Client: A lysine stands out at this site, its long side chain surrounded by residues from both helices of my 63-residue minibinder. It belongs to the target, holo-[acyl-carrier-protein] synthase from Leptospiraceae.

The target sequence is: MKIRVGNDLIENSRISEVYTKFGKKFLEKVFTEIEIDYCLGKKDPIPHLAARFCCKEAFIKAIDLPDGVALDFREIELTGNHFGKKYIKLTGKADFYFREQGFEEITVSITHTENYANAVILLYGKES

The starting binder is: EEKFDENMTPEELDAEILKRIEEALDKLFEIEENGKGSSKEEMEKVFQRFMRLLRLFLYKLYQ

In silico complex, binder last:
Amino acid sequence: MKIRVGNDLIENSRISEVYTKFGKKFLEKVFTEIEIDYCLGKKDPIPHLAARFCCKEAFIKAIDLPDGVALDFREIELTGNHFGKKYIKLTGKADFYFREQGFEEITVSITHTENYANAVILLYGKES
Amino acid sequence: EEKFDENMTPEELDAEILKRIEEALDKLFEIEENGKGSSKEEMEKVFQRFMRLLRLFLYKLYQ
């Protein structure tokens, strides 16, 4: 069993500052429509946006990309089923490198408080 | 990589980074609207600059 872990922690206020200044221009370059619709439906979108940013960062830390390769954060999407279970959907280069490195499954856990958001991602695959 | 004046206060550095984020965002939307003969490589470079600046600000990597 090959296992990789990524972890990320962010201050909600820093996300709030960027969102206040740049609005949807910021959101559209970082988050998917599904993520935006979900977060903006909350009373306070900021911790939810911050948690999704953490998911993307945590994935990137776990996957260990080749030098010079960068991902579009919208290729790493936190989404859920009808029962509220959260999972990561990968597209594009994120999906390519995930599969190319032999990973098959992703587990994600998020949390947030008033001031912070955090995400942990585990990648699972077969040993080479 | 982004370069900054070594003598900036944390407040000045935050303001400068936010200014450069705005510049990068404006450029991205300009390229998308006008198609200024830009290649896919040019769009990717501007996008990666935006992301580097965003991370510098969000995580206070210069503090």
């Amino acid at each position: 069993m090959k296992i990789r872990v990524g972890n990320d922690l962010i201050e909600n206020s820093r996300i709030s500052e960027v969102y206040t200044k740049f609005g949807k221009k910021f959101l559209e370059k970082v988050f998917t429509e599904i993520e935006i619709d979900y977060c903006l439906g909350k009373k306070d979108p900021i911790p939810h946006l911050a948690a999704r940013f953490c998911c993307k960062e945590a994935f990137i830390k776990a996957i260990d990309l080749p030098d010079g390769v960068a991902l579009d954060f919208r290729e790493i999407e936190l989404t859920g089923n009808h029962f509220g279970k959260k999972y990561i959907k990968l597209t594009g280069k994120a999906d390519f490198y995930f599969r190319e490195q032999g990973f098959e499954e992703i587990t994600v856990s998020i949390t947030h408080t008033e001031n912070y958001a955090n995400a942990v991602i585990l990648l699972y695959g077969k040993e080479s | 990589e982004e370069k900054f004046d070594e003598n900036m206060t944390p407040e000045e550095l935050d303001a400068e980074i936010l200014k450069r984020i705005e510049e990068a965002l404006d450029k991205l939307f300009e390229i998308e609207e006008n198609g200024k003969g830009s290649s896919k490589e040019e769009m990717e470079k501007v996008f990666q600059r935006f992301m580097r600046l965003l991370r510098l600000f969000l995580y206070k990597l210069y503090q």

Consultant: That is target K29. All the structures and binding outcomes we discuss come from computation, not measurement.

Client: What does D14->F do in the binder's first helix?

Consultant: It is predicted to be severely damaging. D14 forms a salt bridge with target R14, which phenylalanine cannot supply. The mutant has no reliable placement on the target, so blaming the missing charge pair is an inference.

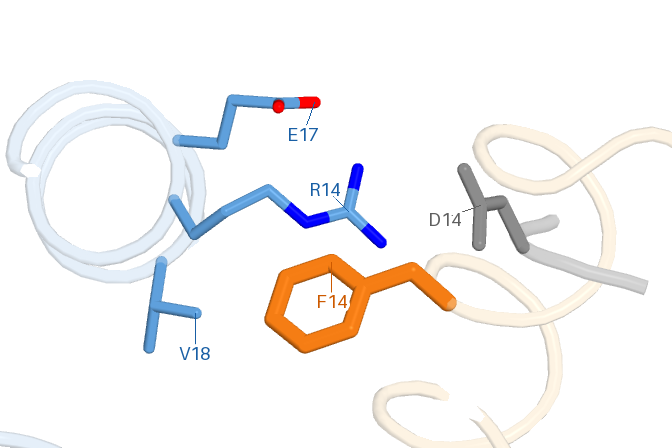
D14->F is overlaid on the earlier pose, with the old side chain gray, the new one orange, and target R14, E17 and V18 blue. Throughout, dashed lines are the polar contacts of just the one model drawn; only those that persist from model to model count as bonds in the text.

Client: And E22->L, further along that helix?

Consultant: The predicted effect is neutral, so the starting binder remains the working design. Glutamate and leucine both rest against target F22, suggesting that this contact needs the side chain's carbons more than its acid group.

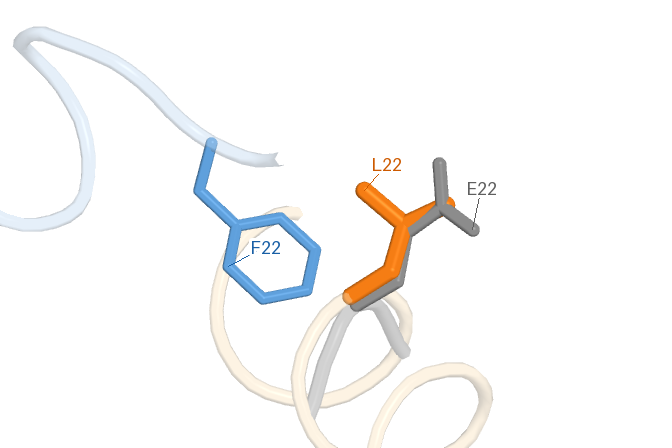
E22->L is shown beside target F22.

Client: How does L18->E fare?

Consultant: It comes out behind in the prediction. L18, in the first helix, lies against target K21 and F22. Glutamate gains a salt bridge to K21 but leaves F22, and both it and binder D14 sit near the target's acidic E17. Repulsion and lost hydrophobic contact probably outweigh the new bridge.

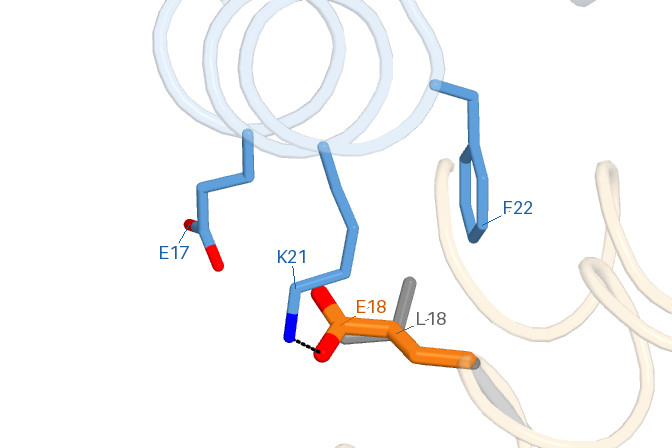
L18->E appears with target E17, K21 and F22.

Client: What about F57->L in the second helix?

Consultant: The predicted effect is strongly negative. The F57 ring covers target R14, E17 and V18, whereas leucine keeps only the backbone hydrogen bond to R14. Binder L18 also loses target K21, and binder D14 nears E17. Leucine is hydrophobic but apparently too small for this surface.

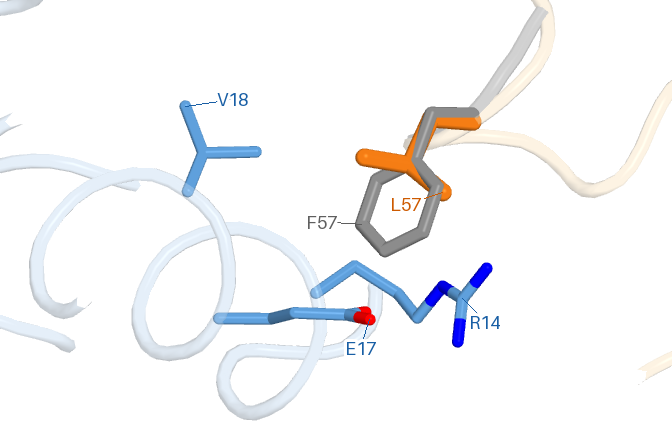
F57->L is drawn against target R14, E17 and V18.

Client: Does L28->V change anything?

Consultant: It is predicted to be tolerated, with no gain, and is not kept. Either side chain reaches target K29 from the first helix. Binder F50 loses its own contact with that lysine, at no evident cost.

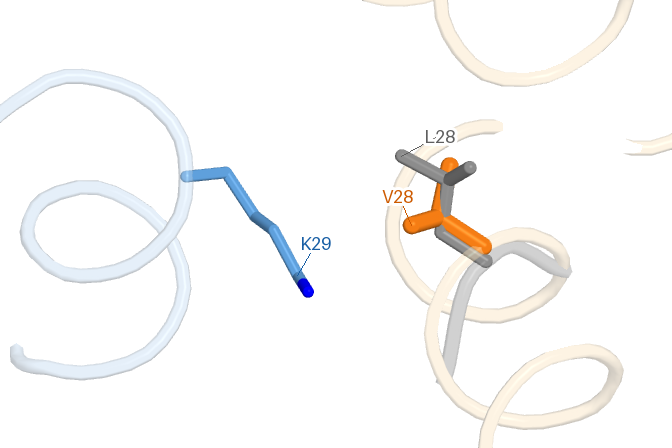
L28->V is shown next to target K29.

Client: Suppose D14->E and F57->I come together?

Consultant: That mutant falls behind in the prediction. E14 keeps the negative charge but loses the bridge to target R14 and lies near target E17. I57 only grazes target R14 and V18, where the ring made broad contact, and binder L18, R55 and Y59 lose some packing. Either replacement could be responsible.

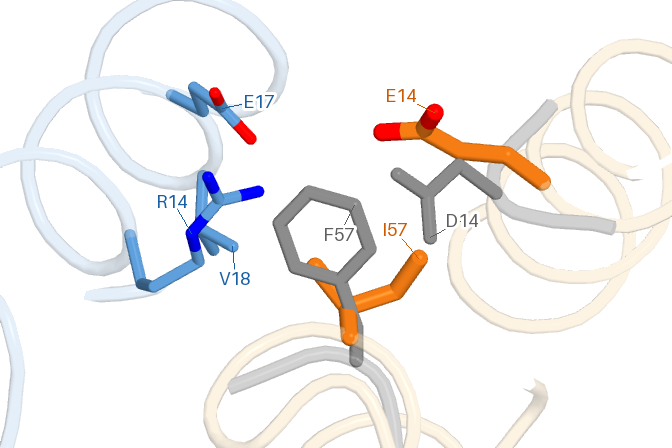
D14->E and F57->I appear with target R14, E17 and V18.

Client: And R55->I with L58->P, both in the second helix?

Consultant: The pair is predicted to be highly damaging, and no dependable bound arrangement emerges. R55 normally bridges to target E57 and leans on F73, while L58 nestles among target I10, R14, I15 and F53. Isoleucine removes the charge and proline tends to disrupt helices, so both are plausible causes.

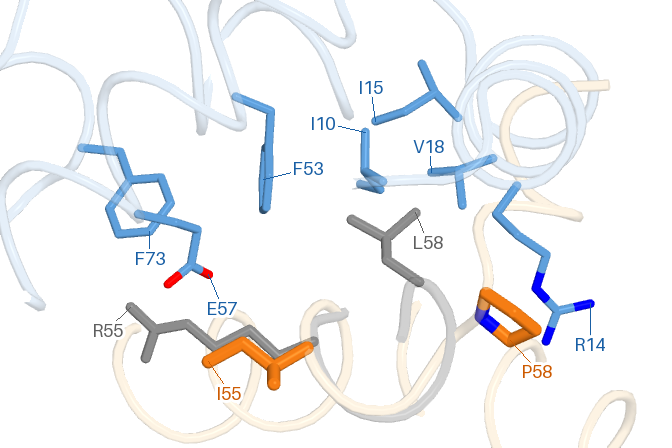
R55->I and L58->P are overlaid on the earlier pose, near target I10, R14, I15, F53, E57 and F73.

Client: What happens with E22->K?

Consultant: Its predicted effect is negative. Lysine still touches target F22, but binder D26 loses its salt bridge to target K25, and binder F47 leaves target D72. Since leucine is tolerated here, the trouble may be added positive charge near the target's lysines.

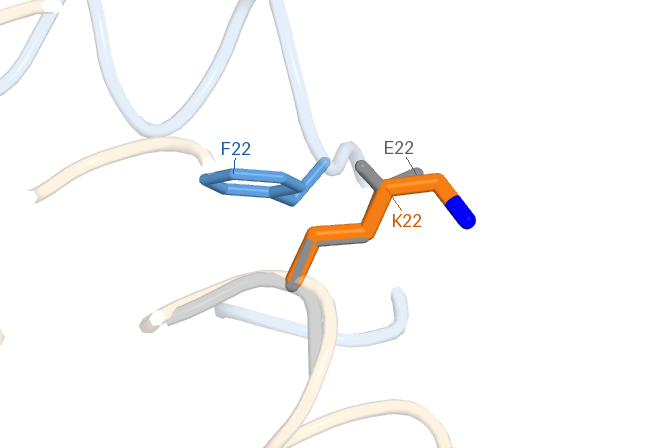
E22->K is drawn beside target F22.

Client: How about F50->I?

Consultant: This one comes out far behind in the prediction. From the second helix, F50 presses against target K29 and V30; isoleucine makes no lasting contact. Binder M51 picks up V30, but binder F29 loses target K25 and K29, and binder L54 loses target F53. The ring seems to support packing on both helices.

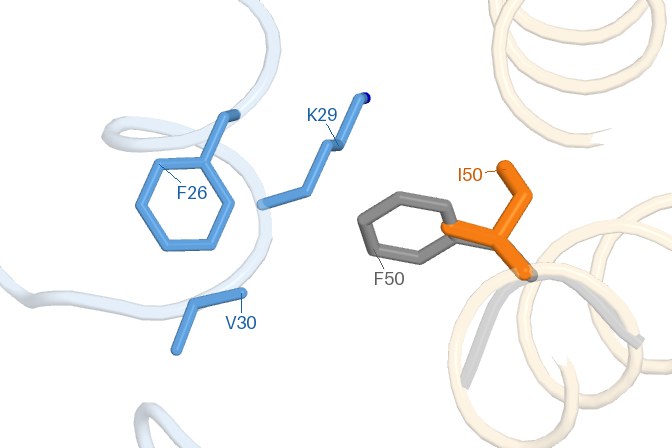
F50->I is shown with target F26, K29 and V30.

Client: What of L54->F combined with Y59->F?

Consultant: The predicted effect is strongly negative, and the binder's position becomes uncertain. In the working design's second helix, L54 fits among target V18, F26 and F53, while Y59 hydrogen-bonds to target D8 and lies against I10, F53 and E57. Crowding at 54 or the missing hydroxyl at 59 could explain it.

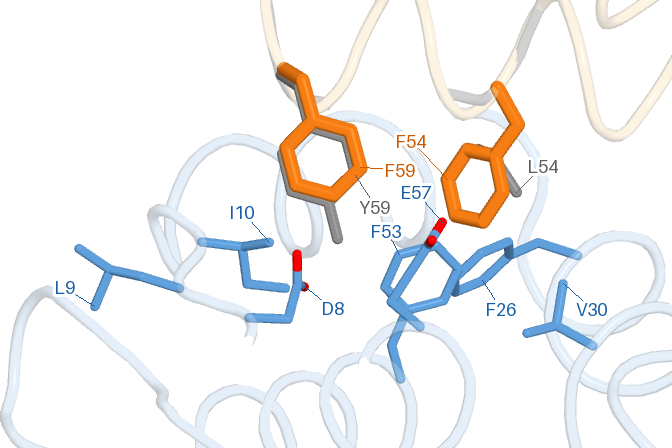
L54->F and Y59->F are overlaid on the earlier pose, near target D8, I10, F26, V30, F53 and E57.

Client: And L28->M together with K60->R?

Consultant: The pair is predicted to be advantageous, and both replacements enter the working design. M28 rests on target K29 as leucine does. R60, near the end of the second helix, retains lysine's salt bridge to target E11 and its contact with the like-charged target R14. These unchanged contacts do not explain the gain, and neither replacement can take sole credit.

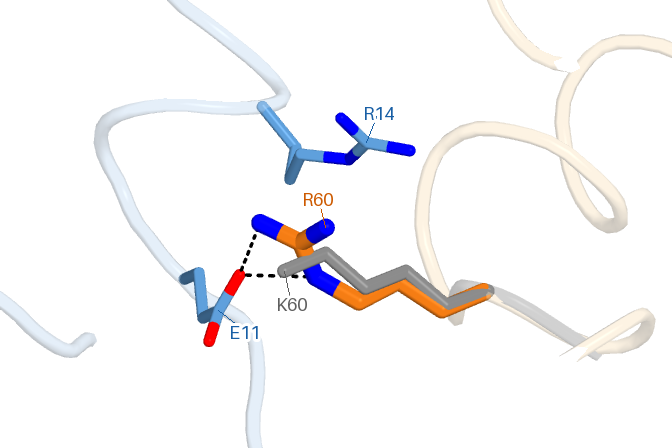
K60->R appears with target E11 and R14.

Client: What does Q48->E do to that design?

Consultant: It comes out behind in the prediction. Glutamine, in the second helix, only brushes target A70, and glutamate sits more firmly against it. However, binder R60 loses both its bridge to target E11 and its packing on R14. Those distant losses may contribute, though the link is unclear.

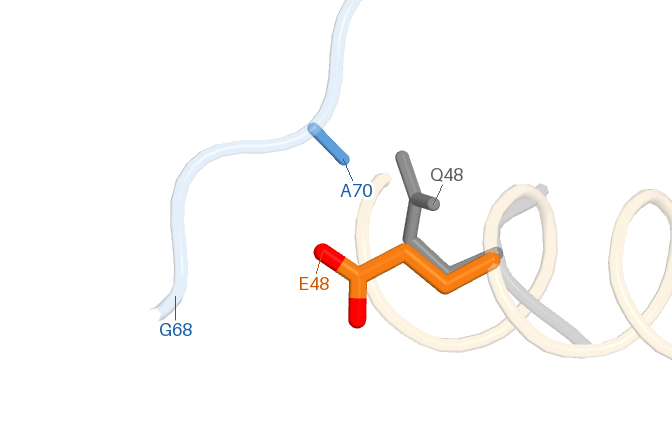
Q48->E is shown near target G68 and A70.

Client: How do E22->I and M28->A fare together?

Consultant: They are predicted to be very damaging, with no trustworthy model of the complex. E22 normally contacts target F22, and M28 target K29. Alanine may be too short to reach, and beta-branched isoleucine suits helices less well than leucine, but their effects cannot be separated.

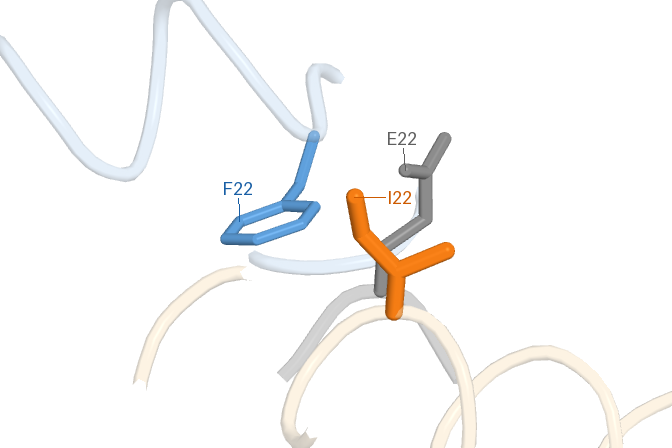
E22->I is drawn with target F22.

Client: What about M28->E with R60->N?

Consultant: That mutant lands far behind in the prediction, without a convincing bound position. Glutamate offers target K29 less hydrophobic surface than methionine, even if it could pair with the charge. Asparagine lacks arginine's reach and charge for target E11. Either might matter.

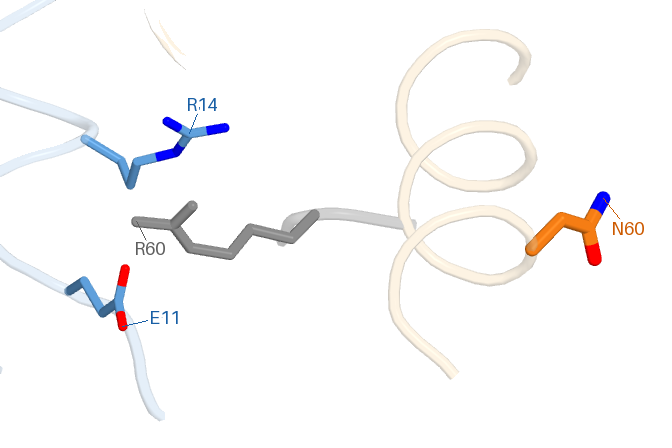
R60->N is overlaid on the earlier pose beside target E11 and R14.

Client: And R55->Y alone?

Consultant: The predicted effect is sharply negative. Arginine forms a salt bridge with target E57 and lies against target F73. Tyrosine touches and hydrogen-bonds to E57 but leaves F73, and binder Y59 loses its E57 contact. A neutral hydrogen bond seems a poor substitute for the charge pair.

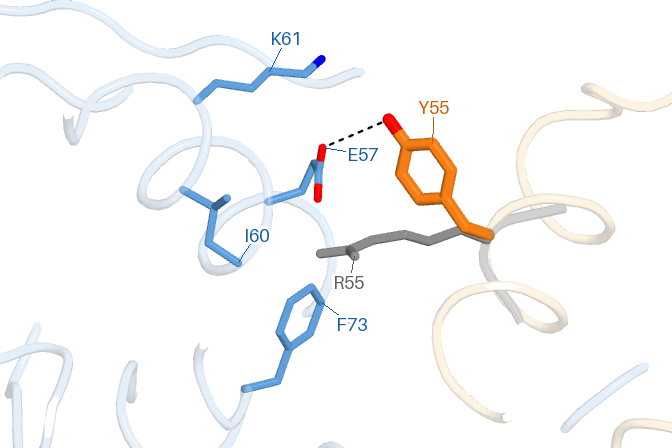
R55->Y appears among target E57, I60, K61 and F73.

Client: How does R55->Q compare with the working design?

Consultant: It too is predicted to be severely damaging. Glutamine hydrogen-bonds to target E57, again without the salt bridge or target F73. Binder Q48 gains target A70, while binder R60 loses its bridge to target E11. Both single replacements suggest that position 55 needs arginine's combination of charge and length.

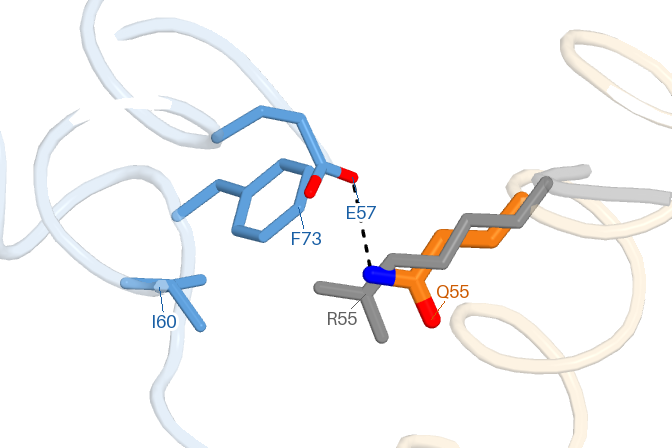
R55->Q is shown with target E57, I60 and F73.

Client: What does F47->Y do?

Consultant: It comes out ahead in the prediction and joins the working design. The ring, in the second helix, still lies against target K29 and D72, and tyrosine adds hydrogen bonds to D72 and to the target backbone at K29 and F73. The hydroxyl probably anchors a ring that already fits. Elsewhere, binder E44 bridges to target K93, and binder Q48 and M51 settle against target A70 and F53 respectively, although binder R60 gives up its bridge to target E11 and its packing on R14.

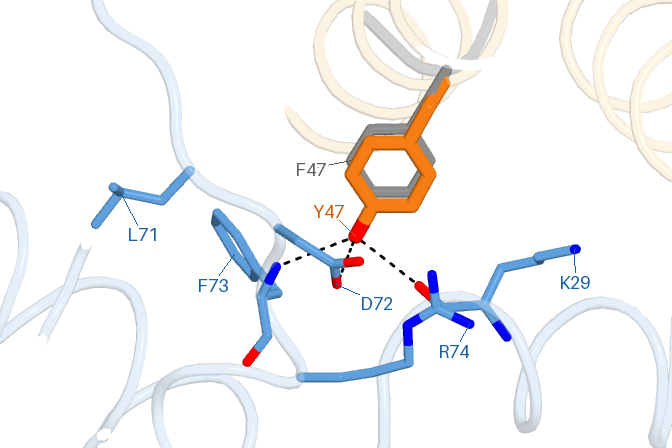
F47->Y is drawn among target K29, L71, D72, F73 and R74.

Client: And E22->R with M28->Y?

Consultant: The predicted effect is negative. R22 keeps target F22 and Y28 keeps target K29. New hydrogen bonds reach the target backbone, from R22 to K21 and from binder Q48 to L71. Yet binder L25 loses target F26 and K29, and that lost packing may outweigh them.

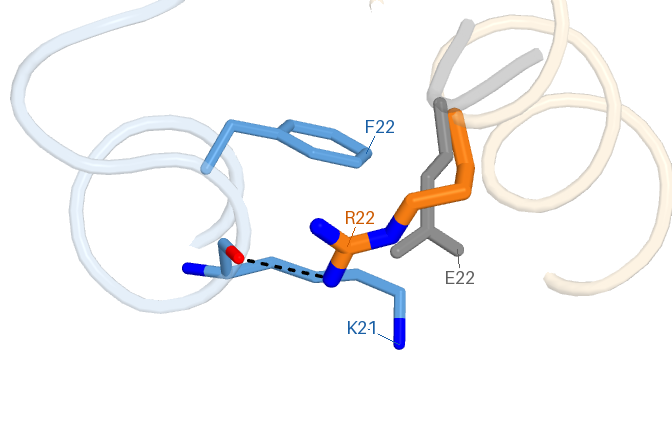
E22->R appears beside target K21 and F22.

Client: What about M28->F with F29->L?

Consultant: This pair is predicted to be damaging. F28 maintains contact with target K29, but binder L29 no longer holds target K25 and K29 as the ring does. Binder L25 again loses target F26 and K29, and binder E44 loses target K93. Both mutants with an aromatic residue at 28 disturb L25, which hints at crowding, though neither isolates that replacement.

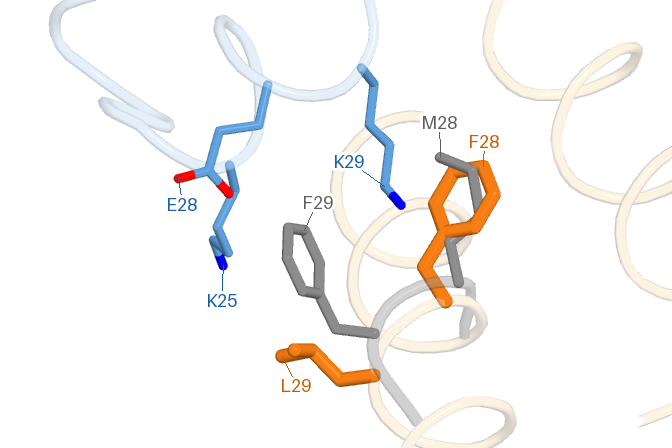
M28->F and F29->L are shown with target K25, E28 and K29.

Client: Which design is best overall?

Consultant: The one carrying L28->M, F47->Y and K60->R. It comes out far ahead of the starting binder in the prediction, with a confidently modelled interface.

Its sequence is: EEKFDENMTPEELDAEILKRIEEALDKMFEIEENGKGSSKEEMEKVYQRFMRLLRLFLYRLYQ

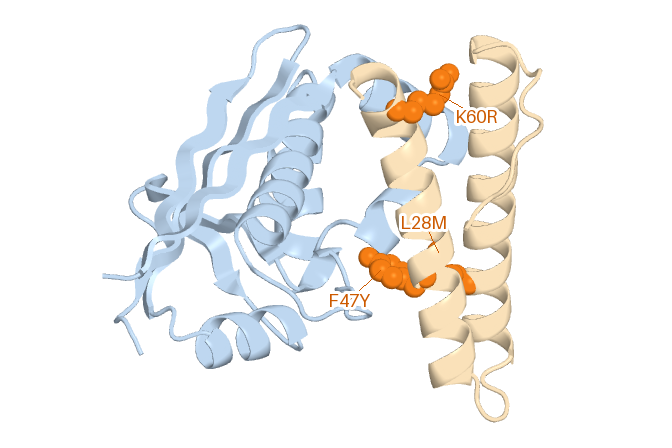
The whole final complex has the target in pale blue and the binder in pale orange, with side chains that differ from the start as orange spheres.

Client: So what does this target want from a binder?

Consultant: The predictions favor hydrophobic packing edged with well-placed polar groups. On the binder's second helix, that means tyrosine at 47 for hydrogen bonds around target D72, phenylalanine at 50 against target K29 and V30, arginine at 55 for target E57 and F73, and phenylalanine at 57 across target R14, E17 and V18. Binder L54, L58 and Y59 cover the patch around target F53, though they are changed only in paired replacements.

On the first helix, the predictions favor aspartate at 14 for target R14 and leucine at 18 for target F22, with binder L25 and F29 packed around target K29. Position 28 accepts leucine, valine or methionine, and 22 accepts glutamate or leucine. Arginine at 60 is favored in company with methionine at 28, but its salt bridge is absent from the best design.

They disfavor trading the rings at 50 and 57 for smaller branched side chains, neutralizing 55, adding acids at 18 or 48, and placing a positive charge at 22. A new polar contact appears to help predicted binding most when the packing around it is preserved.